User: My target is a DUF3788 domain-containing protein from Bacillota, and my binder is a nanobody.

Target: MQEVFPTNQELNEMLGTEKYNVWVGICNLVENLYEMDILRKNTSWNNWKYEHKYRRGGKTLCTLYAKDNCFCIQIIFGKDERAKFENEQHTYSDEIQSIYNNSTTYHDGKWMYFEPVNSLLEDIQKLLHIKRLPNKK

Starting nanobody: EVQLVESGGGLVQPGGSLRLSCTASGMDGIVEGMGWYRQAPGNQRELAATISSDGDTYYADSVKGRFTISRDKNTVYLQMNSLKPEDTAVYYCHLAQWHLGRGVLDYWGQGTQVTVSS

This is the structural model for those sequences.
Amino acid sequence: MQEVFPTNQELNEMLGTEKYNVWVGICNLVENLYEMDILRKNTSWNNWKYEHKYRRGGKTLCTLYAKDNCFCIQIIFGKDERAKFENEQHTYSDEIQSIYNNSTTYHDGKWMYFEPVNSLLEDIQKLLHIKRLPNKK
Amino acid sequence: EVQLVESGGGLVQPGGSLRLSCTASGMDGIVEGMGWYRQAPGNQRELAATISSDGDTYYADSVKGRFTISRDKNTVYLQMNSLKPEDTAVYYCHLAQWHLGRGVLDYWGQGTQVTVSS
């Protein structure tokens, strides 16, 4: 039996206010710049119960995963996206460079996961820009 | 602890079909995907097919159009049609999951034999 995705109040209580504000910051960033479908579910695959995915036209921009007291963002770069990142890699914070360099590359892309903080929001916007140009007017 | 239980292998004539299944349990991270690799005698293990947590599929060129991977909850299936002697191998279920602090880890089943011979 799948649980319902938490309300904003429930998510705030689950993550704590500081992490919840980062979550909201990312959601606002994405939703202000991009027209995306929002897919929310619980999955039996994951110990991380709640999935909040931004996807359109069969392509995922990013996914947020949440559990008690933490959340992470997943961004996946295909071959062309990796080339773009590597060309501008030194413009990113040391944290993002380390995450990229330690992430596994599979046949379907390089899978990056990290726990976001407010200081990384600019880097996250740049990472998303590699995947898709803003398309909201 | 992740456990992968495969089934569905066997002996079949060329042109025949088999359906493999793999049921996963004990996942404690973020599952990136599941799939099958195969290993013929004297060869290295090679990717046959994968399905990601998003439902995106990937196939090796050697099986594309003949094999179909699908998922129902924690079980993945590989439908193998138009089987050829070259498909003879041990097929291993594979799961990749991400762990905070440990990164991505790969998990393997025990293998199931598929033999295609006249």
């Amino acid at each position: 039996m799948q649980e319902v995705f938490p309300t904003n109040q429930e998510l705030n209580e689950m993550l704590g206010t500081e992490k919840y504000n980062v979550w909201v910051g990312i959601c606002n960033l994405v939703e202000n710049l991009y027209e995306m479908d929002i897919l929310r579910k619980n999955t039996s695959w994951n110990n991380w119960k709640y999935e909040h995915k931004y996807r359109r036209g069969g392509k995922t921009l990013c996914t947020l995963y949440a559990k008690d007291n933490c959340f992470c963002i997943q961004i996946i770069f295909g071959k062309d996206e990796r080339a773009k990142f590597e060309n501008e890699q030194h413009t990113y914070s040391d944290e993002i460079q380390s995450i990229y360099n330690n992430s596994t590359t599979y046949h379907d892309g390089k899978w990056m996961y990290f726990e976001p903080v407010n200081s990384l929001l600019e880097d996250i916007q740049k990472l998303l820009h590699i995947k898709r140009l803003p398309n909201k007017k | 602890e992740v456990q992968l239980v495969e089934s569905g292998g066997g002996l079949v004539q060329p042109g025949g079909s088999l359906r493999l299944s793999c049921t996963a349990s004990g996942m404690d991270g973020i599952v990136e995907g599941m799939g099958w690799y195969r290993q013929a005698p004297g060869n290295q293990r090679e990717l046959a097919a994968t399905i990601s947590s998003d439902g995106d599929t990937y196939y090796a060129d050697s099986v594309k159009g003949r094999f179909t991977i699908s998922r129902d909850k924690n079980t993945v299936y590989l439908q193998m049609n138009s089987l050829k002697p070259e498909d003879t191998a041990v097929y291993y279920c594979h799961l990749a999951q991400w762990h905070l602090g440990r990164g991505v880890l790969d998990y393997w089943g025990q293998g199931t034999q598929v033999t295609v011979s006249s």

What is the site like?

Expert: It combines target strands bearing Y65, C72, W111 and Y113 with loops bearing W45, W48, Y106 and H107, an aromatic surface with charged residues alongside. All structures and binding changes here are computed predictions, not measurements. Numbering is sequential along each chain, without an antibody scheme.

User: What happens to affinity when G29Q enters the binder's CDR1? The glycine makes a backbone hydrogen bond with target N47.

Expert: Predicted affinity holds steady, so the start remains the baseline, the best design so far. Glutamine keeps that bond and adds another to target W48, without evident benefit.

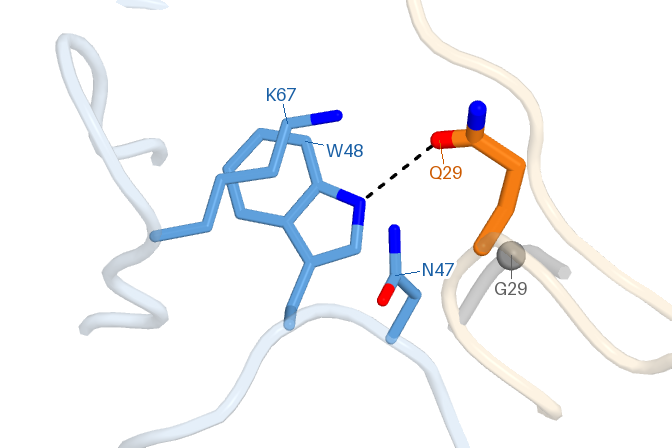
G29Q beside target N47, W48 and K67, with the old side chain gray, the new one orange and target residues blue. Dashes in these pictures mark polar contacts in a single prediction; the discussion ignores those that don't recur across predictions.

User: Would D28P/I30V/G33P tighten or loosen the grip? In CDR1, I30 rests against target W48, Y65 and Y113, while D28 and G33 graze target N47 and W45, respectively.

Expert: Loosen it greatly, by prediction, and no reliable pose emerges. The prolines may distort the loop, but the three effects cannot be separated.

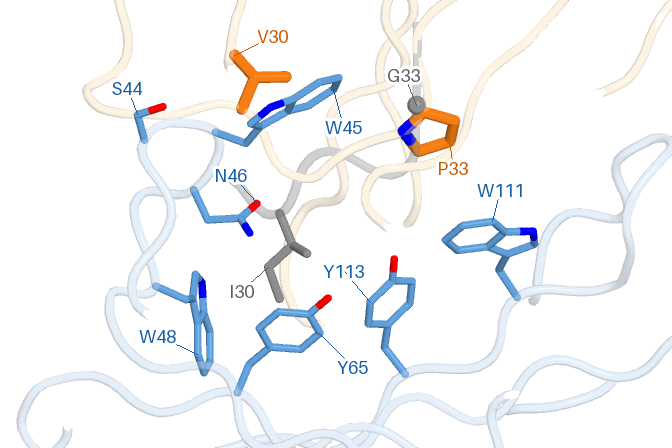
I30V and G33P overlaid on the earlier pose, near target W45, W48, Y65 and Y113.

User: Would skipping A96Y mean missing a better binder? This CDR3 alanine only brushes target Y106.

Expert: No, it is predicted to bind about the same. Tyrosine reaches target Y106 and W111, but binder E32 loses its packing against Y106, perhaps offsetting the gain.

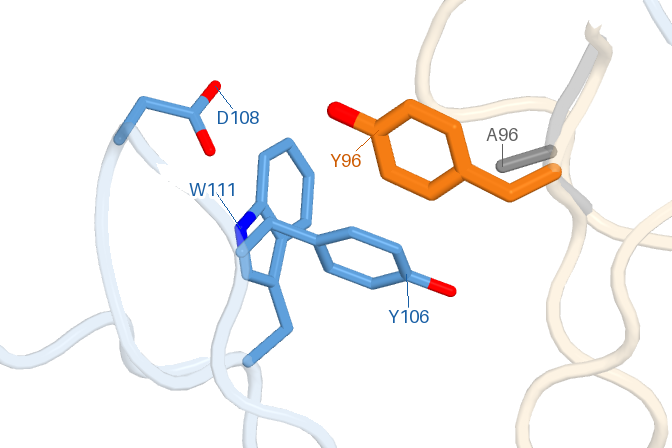
A96Y with target Y106, D108 and W111.

User: Would E32L help or hurt? This CDR1 glutamate lies against target Y106, W111 and Y113, hydrogen bonding to both tyrosines.

Expert: Help, the prediction says, and E32L joins the baseline. Leucine gives up the hydrogen bonds but touches all three rings. Burying glutamate's charge at that spot may cost more than its bonds repay.

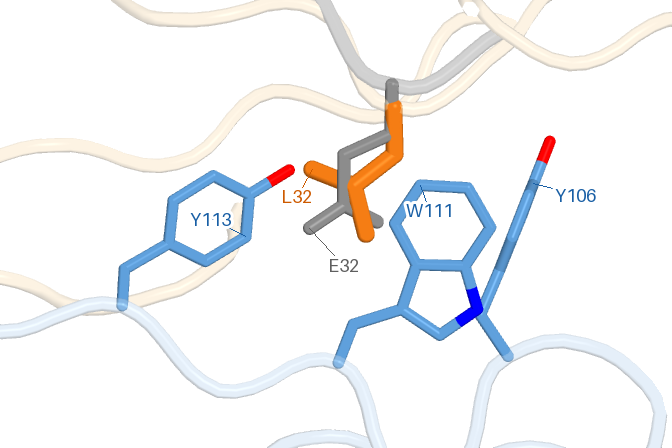
E32L among target Y106, W111 and Y113.

User: What does S53Y do to affinity? This CDR2 serine sits against target W45.

Expert: Computed affinity falls sharply, and the baseline keeps serine. With no dependable pose, I can only suggest that the ring lacks room in this version of the interface.

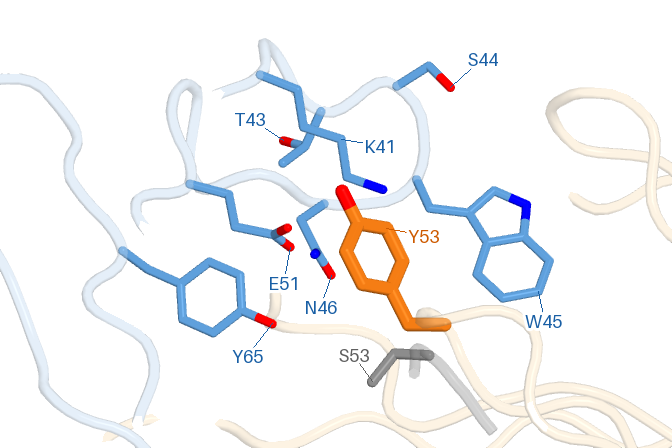
S53Y near target W45, E51 and Y65.

User: Does L100S tighten or loosen the hold? This CDR3 leucine leans on target E115.

Expert: It is predicted to loosen it greatly. Serine hydrogen bonds to E115, but the pose shifts: binder I30 leaves target N46 and Y113, and binder D54 approaches the like charge of target E51. Leucine's bulk probably helps seat the nanobody.

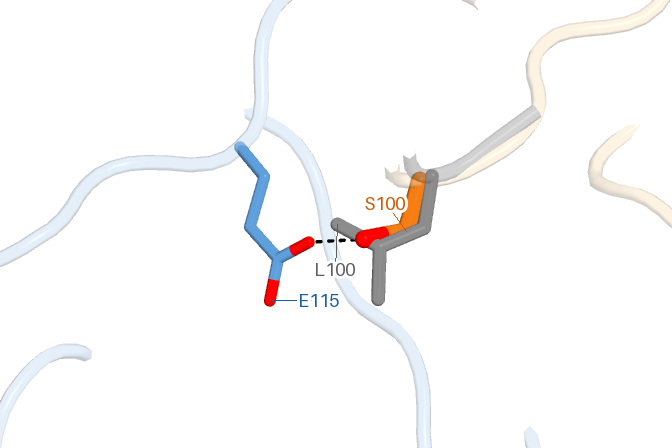
L100S beside target E115, with the old binder overlaid on the new pose.

User: If I drop G29K/G33N/Y58N, do I miss a better binder? G29 skims target N46, N47 and W48, G33 skims target W45 and Y106, and CDR2's Y58 lies against target H107.

Expert: No, drop it; predicted binding declines steeply, with no trustworthy pose. Losing glycine flexibility or the aromatic contact could each contribute.

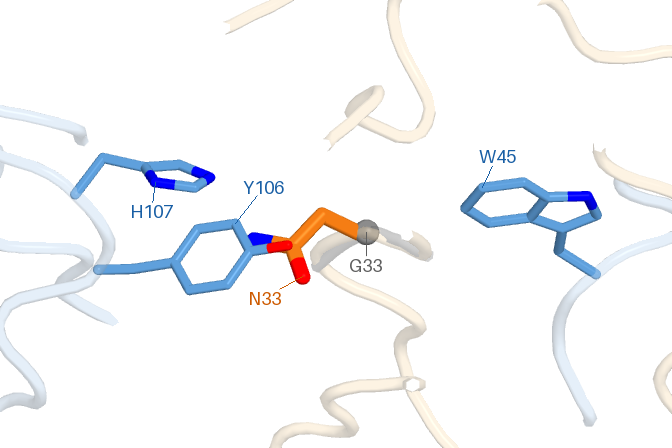
G33N overlaid on the earlier pose, near target W45, Y106 and H107.

User: Would L32Y/D54N/W98I help or hurt? L32 touches target Y106, W111 and Y113. CDR2's D54 forms salt bridges with target K53 and R55 and a hydrogen bond with T60. CDR3's W98 meets target W48, C72 and Y113.

Expert: Hurt badly, according to the prediction, which settles on no pose. The set removes a paired charge and redistributes aromatic bulk, and either might be responsible.

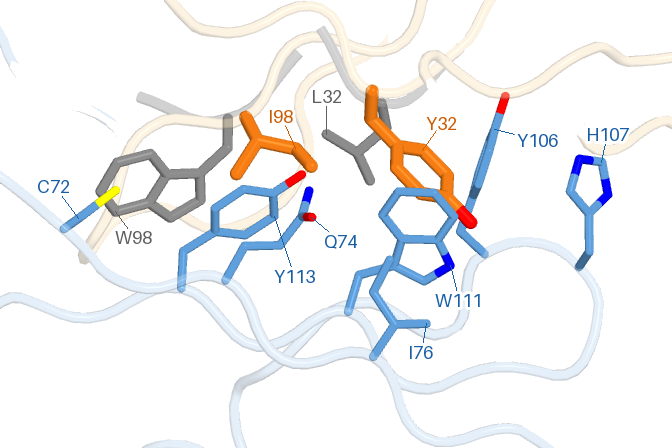
L32Y and W98I overlaid on the earlier pose, near target C72, Y106, W111 and Y113.

User: How does affinity respond to I30V/W98Y/L100N? Binder I30 and W98 share target W48 and Y113 among their partners, and L100 contacts target E115.

Expert: Modelled affinity drops a long way. Valine loses target N46 and Y65, tyrosine only grazes target Y113, and asparagine finds no lasting partner. Thinner hydrophobic packing overall is the likely cause.

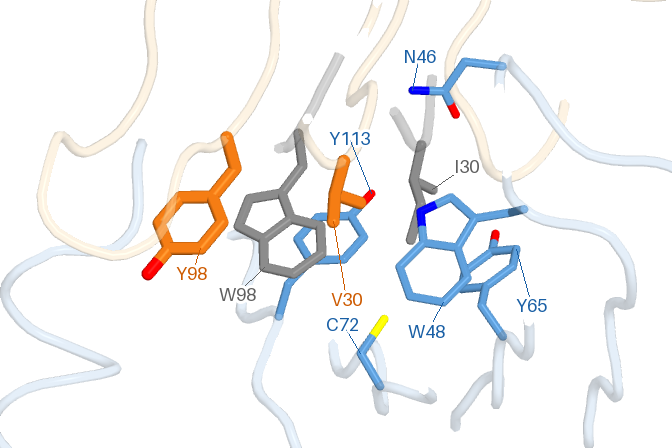
I30V and W98Y with target W48, Y65, C72 and Y113.

User: Would R102A tighten or loosen the grip? This CDR3 arginine has no consistent contact with the target.

Expert: Neither, by prediction. Alanine has none either, suggesting this side chain matters little. The baseline still carries only E32L.

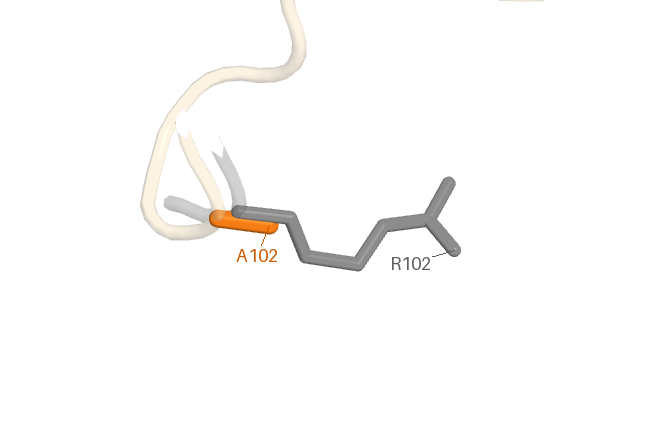
R102A, with no target residue close enough to draw.

User: Would leaving out L32D/G33R/Q97L cost me a better binder? L32 sits among target Y106, W111 and Y113, G33 brushes target W45 and Y106, and CDR3's Q97 has no regular partner.

Expert: Yes, keep it; predicted binding is far better, and all three enter the baseline. Aspartate hydrogen bonds to target Y106 and Y113. Arginine lies against target Y106 and W111 and forms a salt bridge with D108, while leucine stays unengaged. Binder D28 also gains a salt bridge with target K67. Arginine plausibly suits aromatic rings beside an acid, though no single replacement can take the credit.

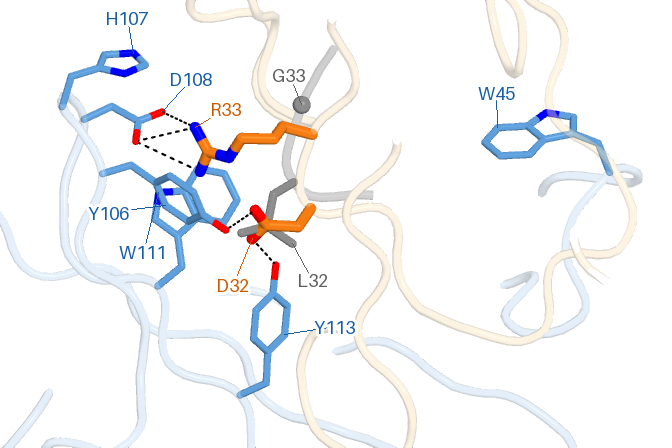
L32D and G33R with target Y106, D108, W111 and Y113.

User: Does W98N help or hurt? The tryptophan still presses on target W48, C72 and Y113.

Expert: It is expected to hurt. Of those partners asparagine keeps only Y113, and binder D28 loses its salt bridge. A small polar group probably cannot cover this hydrophobic patch.

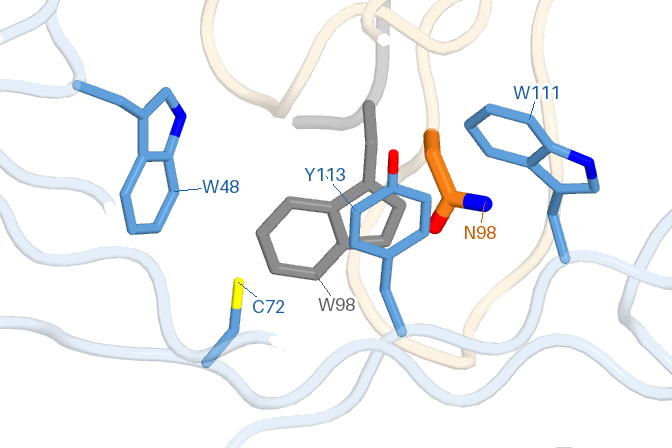
W98N with target W48, C72 and Y113.

User: What happens to affinity with I30L/D32E/T57L? I30 contacts target W48, Y65, C72 and Y113, D32 bonds to target Y106 and Y113, and CDR2's T57 grazes target H107.

Expert: Predicted affinity falls. L30 misses target C72, E32 lacks the hydrogen bond to target Y113, and L57 holds no contact. Altered branching or the longer acid may fit less well, but neither is isolated here.

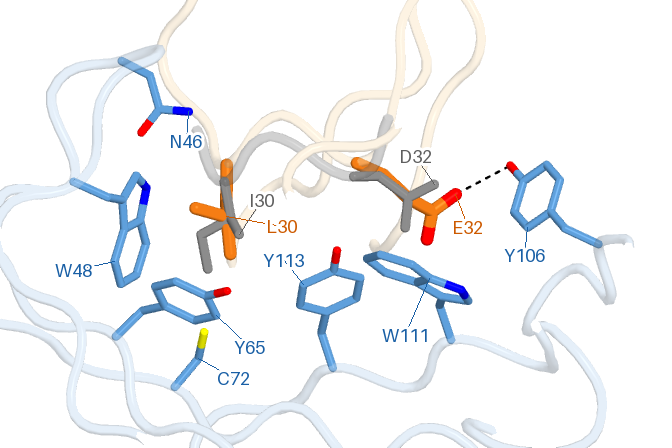
I30L and D32E with target W48, Y65, C72, Y106 and Y113.

User: Would S52T/L100I/V104I tighten or loosen the hold? CDR2's S52 touches target W111. In CDR3, L100 meets target C70 and E115, and V104 meets target Y113.

Expert: Neither, as computed, so the baseline stands. T52 keeps its contact, I100 adds target W48, and I104 only skims the surface. These conservative changes may be neutral or may cancel out.

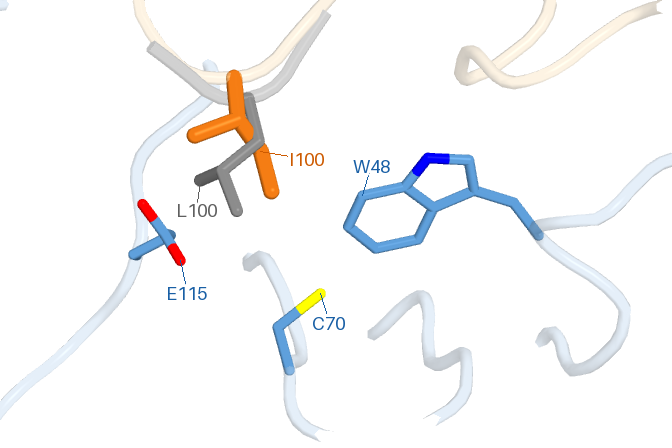
L100I with target W48, C70 and E115.

User: Would dropping I30F mean missing a better binder? The isoleucine nestles among target W48, Y65, C72 and Y113.

Expert: No, predicted binding declines severely. Phenylalanine trades target C72 for N46, binder M27 and N74 lose target W45, and binder D54 nears the negative charge of target E51. The ring seems too bulky to fit without disturbing its neighbours.

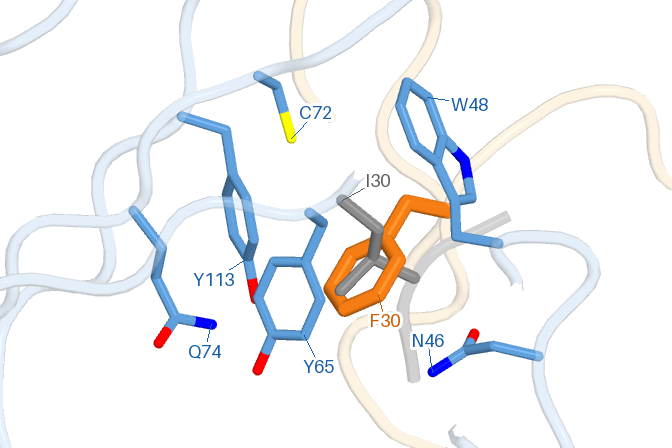
I30F among target N46, W48, Y65, C72 and Y113.

User: Would S52T alone help or hurt? The serine rests on target W111.

Expert: Neither, really, in the prediction, and serine stays. Threonine touches the same ring, and its extra methyl apparently adds little.

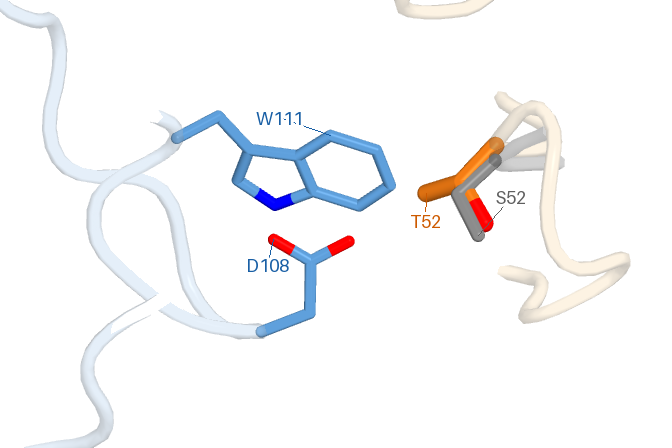
S52T beside target D108 and W111.

User: What happens to affinity when S53Y goes into the current baseline? Here the serine only brushes target Y65 and W111.

Expert: Predicted affinity rises, and the replacement is kept. Tyrosine lies against target W45 and W111 and hydrogen bonds to E51, while binder S52 gains a bond to target D108. The same replacement fares far worse without L32D/G33R/Q97L, so that set may position the loops to accommodate the ring.

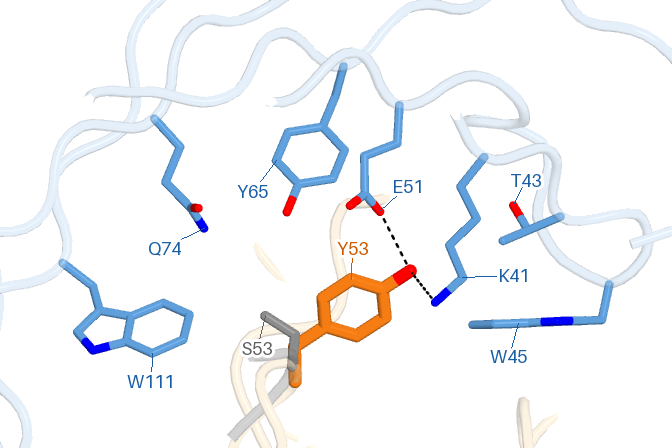
S53Y with target W45, E51, Y65 and W111.

User: Which design is best overall?

Expert: That one, which carries E32D/G33R/S53Y/Q97L relative to the start. It is predicted to bind far better than the starting nanobody, with a confidently modelled interface.

Final nanobody: EVQLVESGGGLVQPGGSLRLSCTASGMDGIVDRMGWYRQAPGNQRELAATISYDGDTYYADSVKGRFTISRDKNTVYLQMNSLKPEDTAVYYCHLALWHLGRGVLDYWGQGTQVTVSS

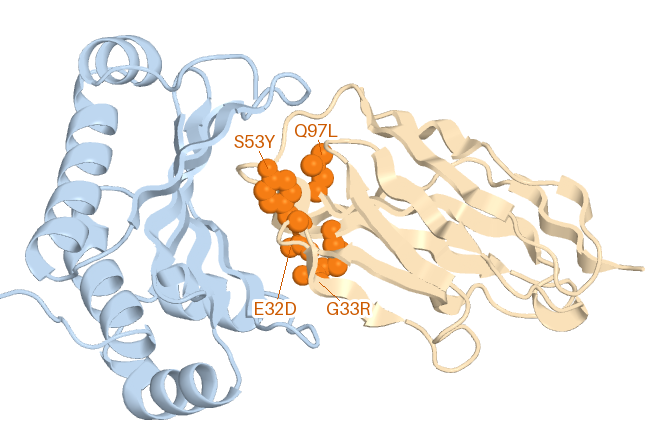
The final complex, with the target pale blue, the binder pale orange and side chains that differ from the start as orange spheres.

User: What does this target want from a binder?

Expert: The predictions favor closely fitted hydrophobic side chains: isoleucine at binder position 30 and tryptophan at 98 against target W48, C72 and Y113, with leucine or possibly isoleucine at 100 beside target C70 and E115.

Around these they favor matched polar groups. Binder D32 and R33, introduced together, bond to target Y113 and D108, respectively, while binder D28 and D54 pair with target K67 and K53. In that setting, tyrosine at binder position 53 suits target W45, W111 and E51.

They argue against phenylalanine at binder position 30, small polar residues at 98 or 100 and, less certainly, prolines in CDR1. They also warn against trading away bulk just to gain a hydrogen bond, or adding Y53 without the replacements that accompany it here.